Reshaping a minibinder against a helical surface of Smc

A surface built from leucine, isoleucine, valine and aromatic side chains offers a binder plenty to bury but few directional bonds to fix its position. The chemical problem is to find side chains whose shapes fit while accommodating the polar groups scattered among them. Here that surface belongs to the chromosome partition protein Smc from Acaryochloris, and the binder is a helical protein of 69 residues. Every structure and binding outcome described below comes from a predictive model, and none has been measured.

Target sequence: MDSKDQYTQEFRSATEFPKTIDGLDSSEADLMYREIRAYLVRTNRSQGQLKRYNNDYRSDIKIYKTEITELQNTTSRLQLAINSLAAQKQEIFQEKVEAINLLEEEIGNLSSHLDTLSNAFDGIVGFDSPNAQWGSQSFTQRVFAFLKSVRQIVQWWRRDNPQPVVEGSQGNVLPSVIQNGTNDDRIENPRMHTDPASINRALRDDTG

Starting binder: SELDRRVSRILRQARSILRAVSGPFAGSFGRIILRIVRMIRRLFGLSPSNRRLAEEIEDLAERLIADSQ

Modelled complex:
Amino acid sequence: MDSKDQYTQEFRSATEFPKTIDGLDSSEADLMYREIRAYLVRTNRSQGQLKRYNNDYRSDIKIYKTEITELQNTTSRLQLAINSLAAQKQEIFQEKVEAINLLEEEIGNLSSHLDTLSNAFDGIVGFDSPNAQWGSQSFTQRVFAFLKSVRQIVQWWRRDNPQPVVEGSQGNVLPSVIQNGTNDDRIENPRMHTDPASINRALRDDTG
Amino acid sequence: SELDRRVSRILRQARSILRAVSGPFAGSFGRIILRIVRMIRRLFGLSPSNRRLAEEIEDLAERLIADSQ
């Protein structure tokens, strides 16, 4: 059964005890011995408890520092991979933009060529066609429909592949992770707390 | 897919033009349309059915270019 009064350190100052028992009868000396012995048991329990907590915390801190270092190394490798992939993506995007620009130039060339033929050679389209019902307008309509379809696939591609944002590719990775690589007195001296097992161990008088 | 349908339409239209064109400028149409079809293939890739159609278009265009010599 735990008592909260055990946490207050309710014992006399050492200066409140006489230096010797010369002036005390046997009964007074016995009571004083019992009081000192009880305080010694409490002090030994508290000291042992604090030592164990401090050792456990120091061991945990060493483990955490190792894990932090490993995570920092992994994060750095992942950041380099992300930067490399972003560069490759930008190169592929620029190659496609250049190909799209050349495609638009060829569309203009075909349109201009059709205009030239219309002006220079009336009825040139359909001369040898077995479908005599399509004339120069029908051929022209086919060329315009083709050009429209090519422009539509370009517009479809541009809509699905917008130009990347040109903001810096710096990660939003925190400067505080780098600062956590230094020793922090708060980490090495965490708040003490008491668990029930530690209290019971002290009551069994095995502790320090 | 939508991409395959768009490419297929472009290729069918190209074939229709190349089958219909004749006269002194048929080679020029062949060259321009062949370039456009090759760019479409490079940009978007081709399904197996679209690949066969593109091969037919290349054969048509190459004949028109050769005959224009």

In what follows, residues numbered up to 69 belong to the binder and higher numbers to the target. The binder's first helix lies along the target from F139 to W156, with I10 and I17 making broad nonpolar contacts. Its second helix follows the stretch from K96 to L117 and forms a salt bridge between R35 and target E106. Each design is compared with the parent sequence, meaning the best so far, which is initially the starting binder.

We begin with V7L+S22Y+M39S. In the parent, V7 grazes target I153, S22 sits in a loop without a lasting contact, and M39 rests on L102, L103 and E106. With these mutations, predicted binding comes out about equal to the parent's, and the parent stays. The binder shifts: L7 meets I100, Y22 brushes F121, and S39 only skims A202, L203 and D206. The R35 salt bridge disappears. New contacts may be offsetting lost ones, so this tie does not show that position 39 is unimportant.

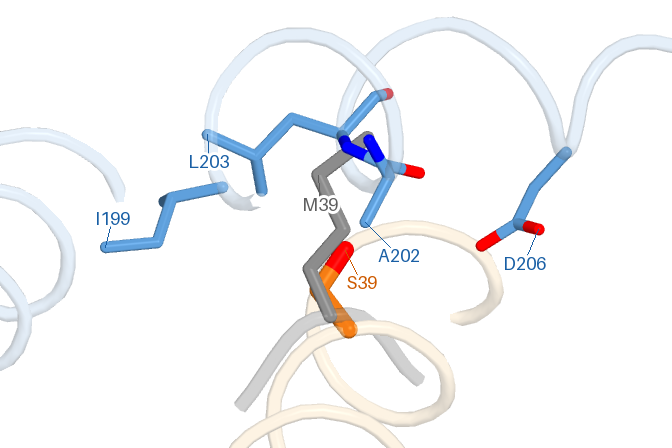
M39S near target I199, A202, L203 and D206, with the old binder laid onto the new pose, the old side chain gray, the new one orange and target residues blue. Only one of the repeated predictions is pictured each time, with dashes for its possible hydrogen bonds; the text goes by what most predictions agree on, which may be fewer bonds.

In F29G+L43V+F44W, all three mutations fall in the second helix. F29 lies against target L110, H113 and F139, L43 against K96, A99 and I100, and F44 against I153 and W157. Under this variant, interaction with the target is predicted to be favoured, and it becomes the parent sequence. In a shifted pose, W44 keeps the phenylalanine's partners and adds I100, L103 and V154, while V43 contacts A99, I100 and L103. G29 hardly reaches F139. The larger indole ring plausibly helps by spanning two target helices, although the three mutations cannot be credited separately.

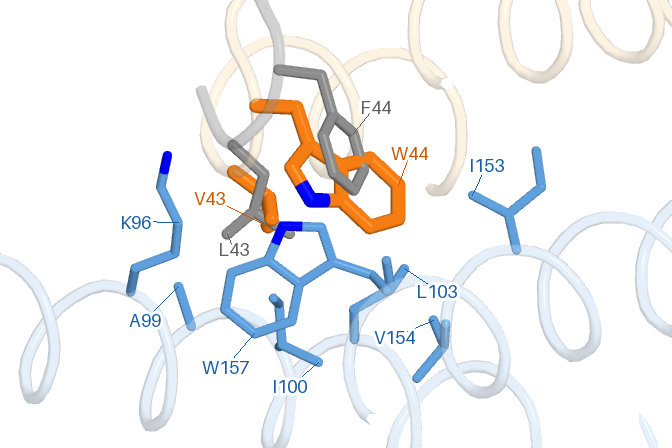
F44W and L43V with target K96, A99, I100, L103, I153, V154 and W157.

Next comes Q13I+A14I+G29F. Q13 and A14 both touch target F146, Q13 also hydrogen bonds to S149, and G29 has only its faint contact with F139. The combination is predicted to weaken binding greatly and is dropped. The model finds no reliable pose, so there are no new contacts to read. Isoleucine cannot make the glutamine's side-chain hydrogen bond and may be too bulky in place of alanine, but both explanations are conjecture.

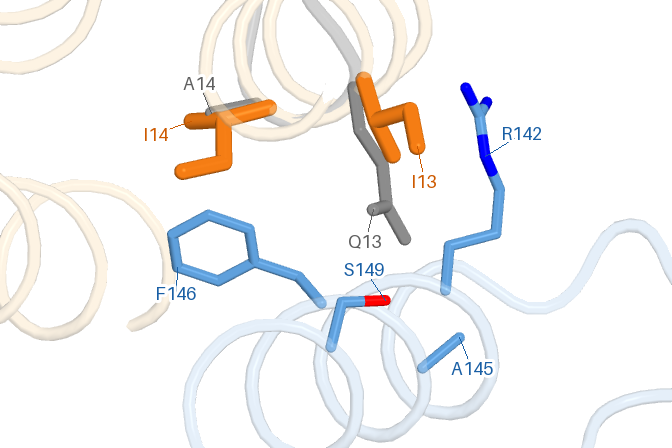
Q13I and A14I laid onto the parent's pose, beside target R142, A145, F146 and S149.

The design I17F+A20Q+I32L changes both contacting helices. I17 sits against target F139, R142 and V143, A20 just reaches R142, and I32 lies on L110, V143 and L147. If these mutations are made, the model expects poorer binding, so the parent is kept. F17 and Q20 both reach W134, with Q20 making a hydrogen bond involving the backbone, and L32 exchanges L147 for F146. However, binder I10 loses I153, Q13 loses F146, and S16 loses its hydrogen bond to R142. Gaining W134 seems to come at the expense of the rest of the first helix.

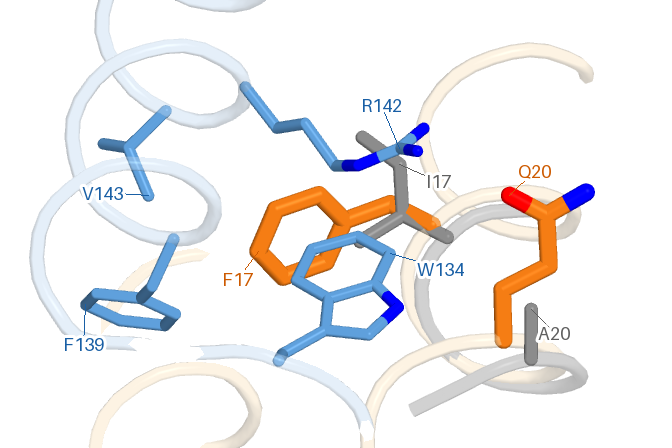
I17F and A20Q with target W134, F139, R142 and V143, the old binder laid onto the new pose.

Now consider G29F+I36M+M39L. G29 offers almost no contact, I36 touches target L110, F146, L147 and V150, and M39 touches L102, L103 and E106. The modelled interaction benefits, and this design becomes the parent sequence. The restored F29 covers L110, H113, L117 and F139. M36 reaches L103, E106 and I107 while retaining F146 and V150, and L39 settles on A99, L102 and L103. Methionine's flexible, unbranched chain may suit the space between the target helices, and phenylalanine supplies both surface and helix stability that glycine lacks. Since G29F is accepted here, suspicion for the earlier loss of pose falls more on Q13I and A14I.

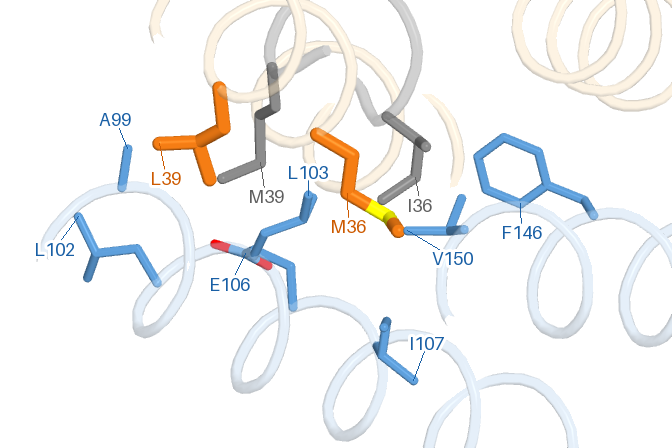
I36M and M39L with target A99, L102, L103, E106, I107, F146 and V150.

Q13V+A14S+W44Y alters the pair beside target F146, including the hydrogen bond to S149, along with the tryptophan touching I100, L103, I153, V154 and W157. With these mutations, computed binding comes out far weaker than for the parent, which stands. No dependable pose emerges. Valine removes the glutamine's amide, while serine and tyrosine bring hydroxyl groups to nonpolar surroundings, and any of these could contribute.

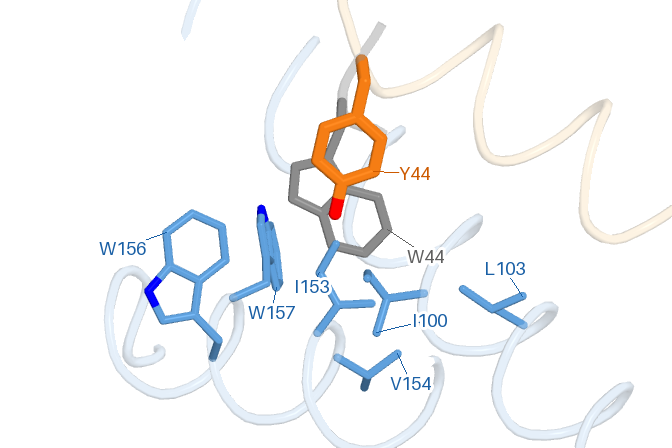
W44Y laid onto the parent's pose, among target I100, L103, I153, V154, W156 and W157.

In M36I+L39T+S49R, the methionine being replaced links target L103, E106 and I107 with F146 and V150. L39 rests on A99, L102 and L103, and S49, in the third helix, has no regular partner. Interaction is predicted to be strongly disfavoured under this variant, and it is set aside. I36 misses I107 and V150, T39 misses L102, and R49 still finds no lasting contact. Binder W44 also loses I100. Two shorter side chains that branch close to the backbone may leave this part of the interface loosely filled.

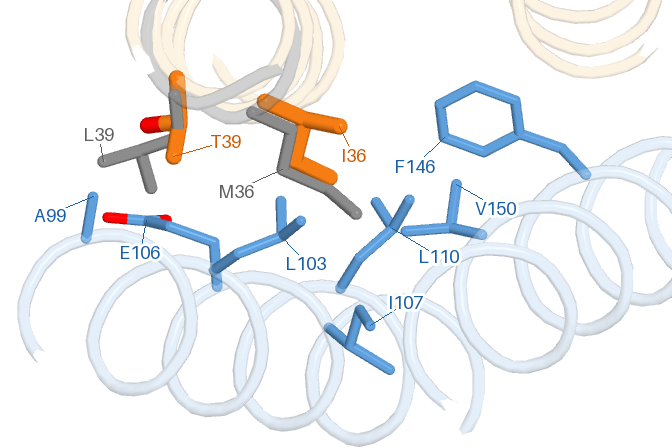
M36I and L39T with target A99, L103, E106, I107, L110, F146 and V150.

S22Q+I32Y+L39F replaces the free loop serine, an isoleucine touching target N109, L110 and H113, and the leucine on A99, L102 and L103. These mutations sharply weaken predicted binding and are not carried forward. Q22 remains unengaged, Y32 loses H113, and F39 trades A99 for E106. Nearby, binder S28 loses H113, M36 loses V150 and I40 loses L103. The two added rings may keep the second helix from seating closely.

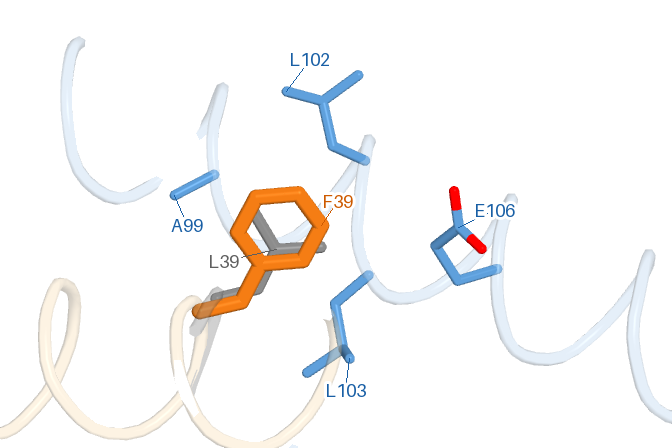
L39F with target A99, L102, L103 and E106.

The next design is F29H+L39F+V43L. F29 covers target L110, H113, L117 and F139, and L39 covers A99, L102 and L103. V43 touches A99, I100 and W157 and hydrogen bonds through its backbone to K96. With these changes in place, binding is expected to be poorer, leaving the parent unchanged. H29 hydrogen bonds to T140 and touches F139 and V143, but abandons its other partners. F39 again exchanges A99 for E106, L43 contacts only A99 and L103, and binder I17 loses F139 and F146. The new polar bonds apparently do not repay the lost nonpolar contact.

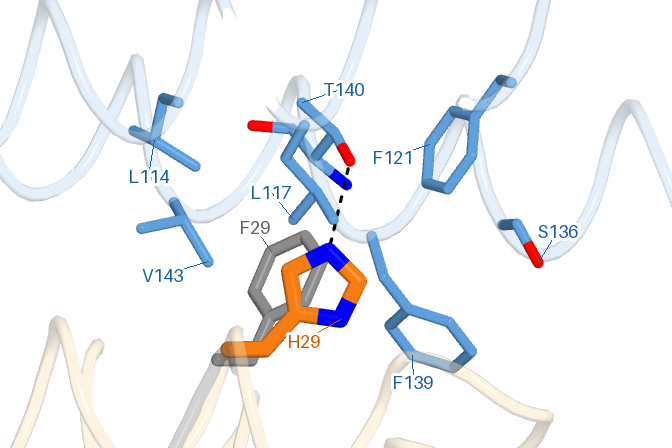
F29H with target L114, L117, F121, S136, F139, T140 and V143, the old binder laid onto the new pose.

S28L+L39M+W44L changes a serine hydrogen bonded to target H113, the leucine on A99, L102 and L103, and the tryptophan spanning both target helices. The predicted interaction suffers, and the parent remains. L28 touches H113 without the hydrogen bond, M39 loses A99, and L44 keeps only I153 and W157. Methionine at 39 was present in earlier parents, so the shortened reach at 44 is an appealing explanation, though it is not isolated.

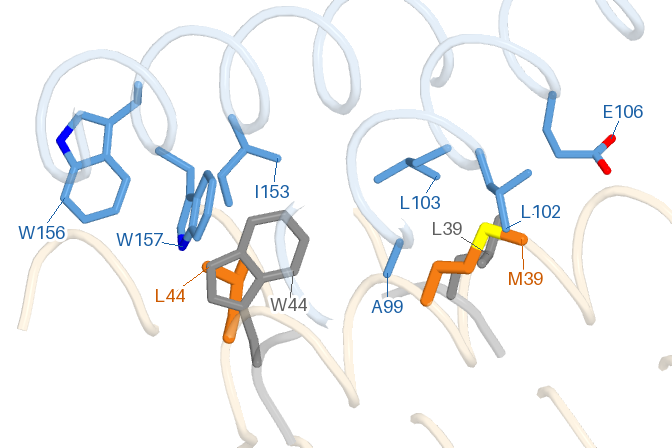
W44L and L39M with target A99, L102, L103, E106, I153, W156 and W157.

For L3F+I10L+S28T, the original contacts are L3 with target W156, I10 with F146, S149, V150 and I153, and S28 with H113. Computed binding comes out about level with the parent's, so the parent is retained. F3 and L10 keep the same partners, and T28 touches H113 without hydrogen bonding to it. Positions 3 and 10 appear to accept these nonpolar alternatives, and the hydrogen bond at 28 looks dispensable.

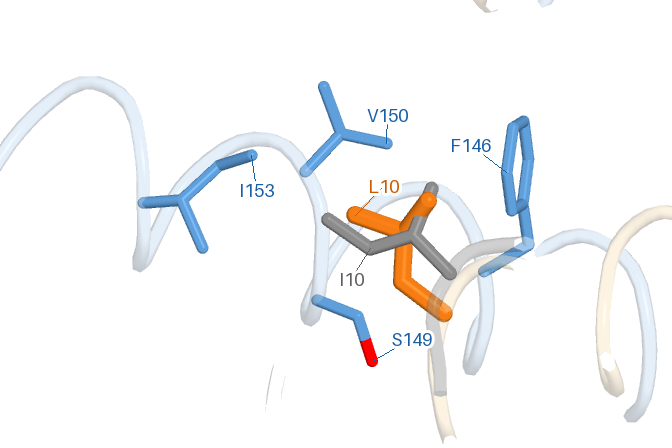
I10L with target F146, S149, V150 and I153.

In R6K+A20I+I33L, R6 starts against target I153 and W156, A20 against F139, and I33 in slight contact with L110 and F146. Under this variant, interaction is predicted to be essentially unaffected, and the parent holds. K6 loses W156, I20 adds R142, and L33 rests on F146. These modest changes may cancel, or these positions may simply be permissive.

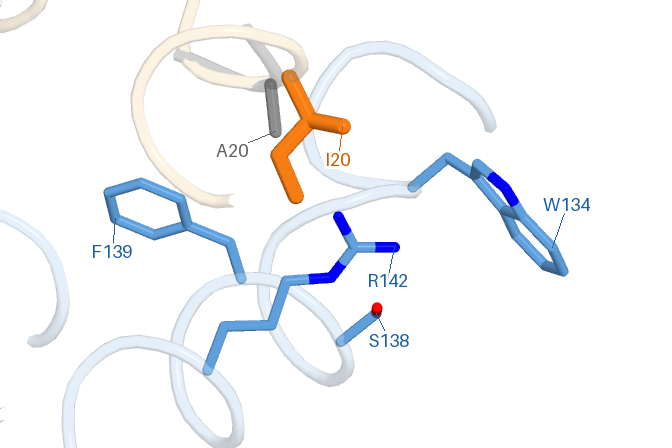
A20I with target W134, S138, F139 and R142.

S28Y+R42H+V43T replaces the serine at target H113, an arginine touching A99, and the valine beside K96, A99, I100 and W157. The set is predicted to weaken binding severely and is discarded. The binder adopts a different pose, with Y28 grazing W157, H42 lacking a steady partner and T43 against H193 and T194. A bulky ring at 28 or a hydroxyl at 43 could disturb the original fit, but contacts in the new pose cannot identify the cause.

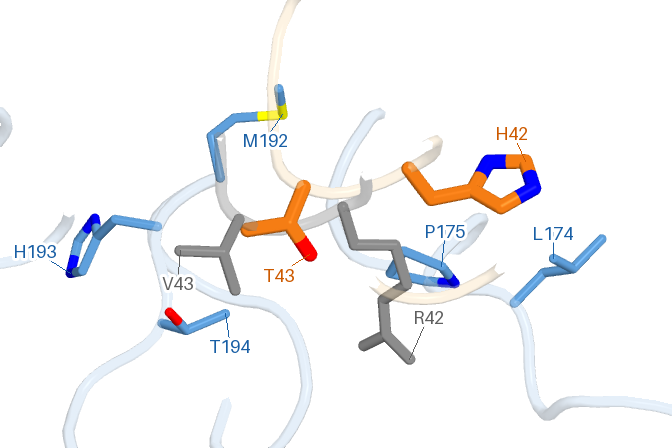
V43T and R42H with target L174, P175, M192, H193 and T194, the old binder laid onto the new pose.

With R6W+I10N+L39Q, the contacts in question are those of R6 with target I153 and W156, I10 with F146, S149, V150 and I153, and L39 with A99, L102 and L103. If these mutations are made, modelled binding is likely to be far poorer, so none is kept. The model cannot place the binder with confidence. Burying amides against nonpolar side chains is costly, and I10N is a plausible culprit, given that leucine was tolerated there and polar serine at 39 appeared in a tied design.

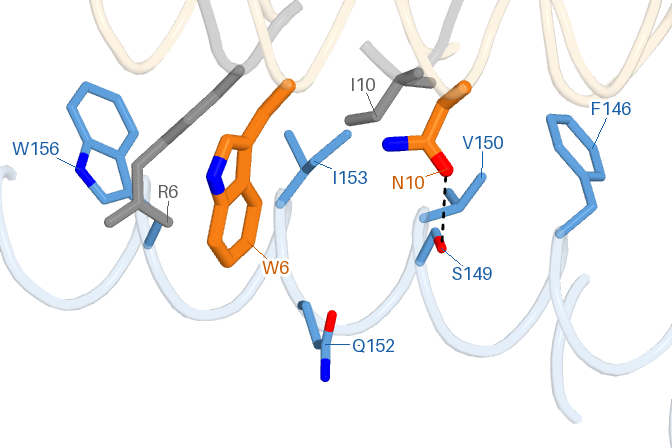
I10N and R6W with target F146, S149, V150, Q152, I153 and W156.

M36I+W44F+L64K returns two positions to their starting residues. In the parent, M36 and W44 both contact target L103 and reach across to the helix bearing V150 and I153, while L64 has no steady target contact. The predicted interaction suffers heavily, and the parent stays. In a different pose, I36 touches only L103 and E106, F44 only K96 and I100, and K64 has no lasting partner. Neither 36 nor 44 now spans the two helices, which may explain the loss, although a charge at 64 could also unsettle the binder's own fold.

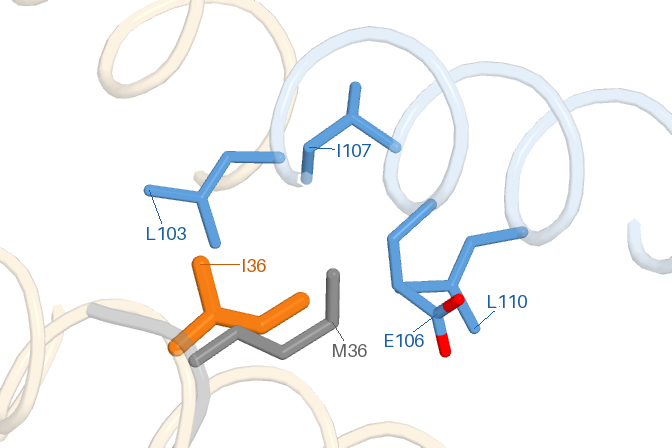
M36I with target L103, E106, I107 and L110, the old binder laid onto the new pose.

The best design is therefore the parent sequence established by G29F+I36M+M39L. Position 29 has returned to phenylalanine, so the net change from the start is I36M+M39L+L43V+F44W. Its predicted binding is far better than the starting binder's, and the model is confident of its interface.

Final binder: SELDRRVSRILRQARSILRAVSGPFAGSFGRIILRMVRLIRRVWGLSPSNRRLAEEIEDLAERLIADSQ

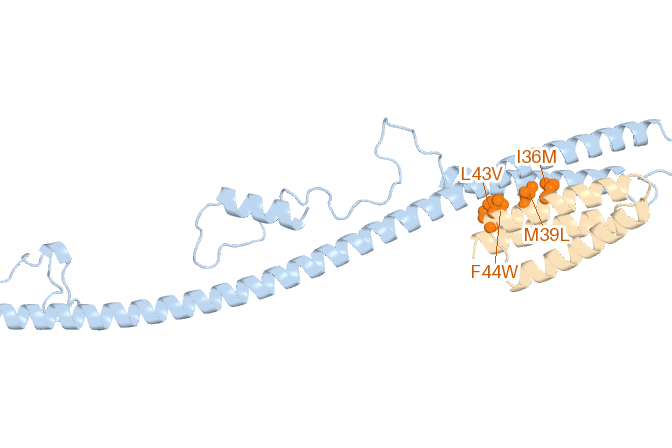
The whole final complex, with the target pale blue, the binder pale orange and the side chains that differ from the start as orange spheres.

For this target, the predictions favour a continuous nonpolar face with side chains that reach between its helices. On the binder's second helix, that means tryptophan at 44 to link target I100 and L103 with I153, V154 and W157, and flexible methionine at 36 to link L103 and I107 with F146 and V150. Leucine at 39 and valine at 43 cover the area around A99, while phenylalanine at 29 covers L110, H113, L117 and F139. On the first helix, the favoured residues are isoleucine or leucine at 10, isoleucine at 17, and glutamine and alanine at 13 and 14 beside F146. Binder Q13, S16 and R35 supply polar links to target S149, R142 and E106, and positions 3, 6, 20, 28 and 33 appear to allow modest substitutions.

The predictions discourage smaller side chains at 36 and 44, polar ones at 10, 29 and 43, and added rings at 17, 28, 32 and 39. Because the mutations always came in groups, these are inferences about individual positions. They favour keeping the fit along both binder helices over gaining a new contact that loosens it.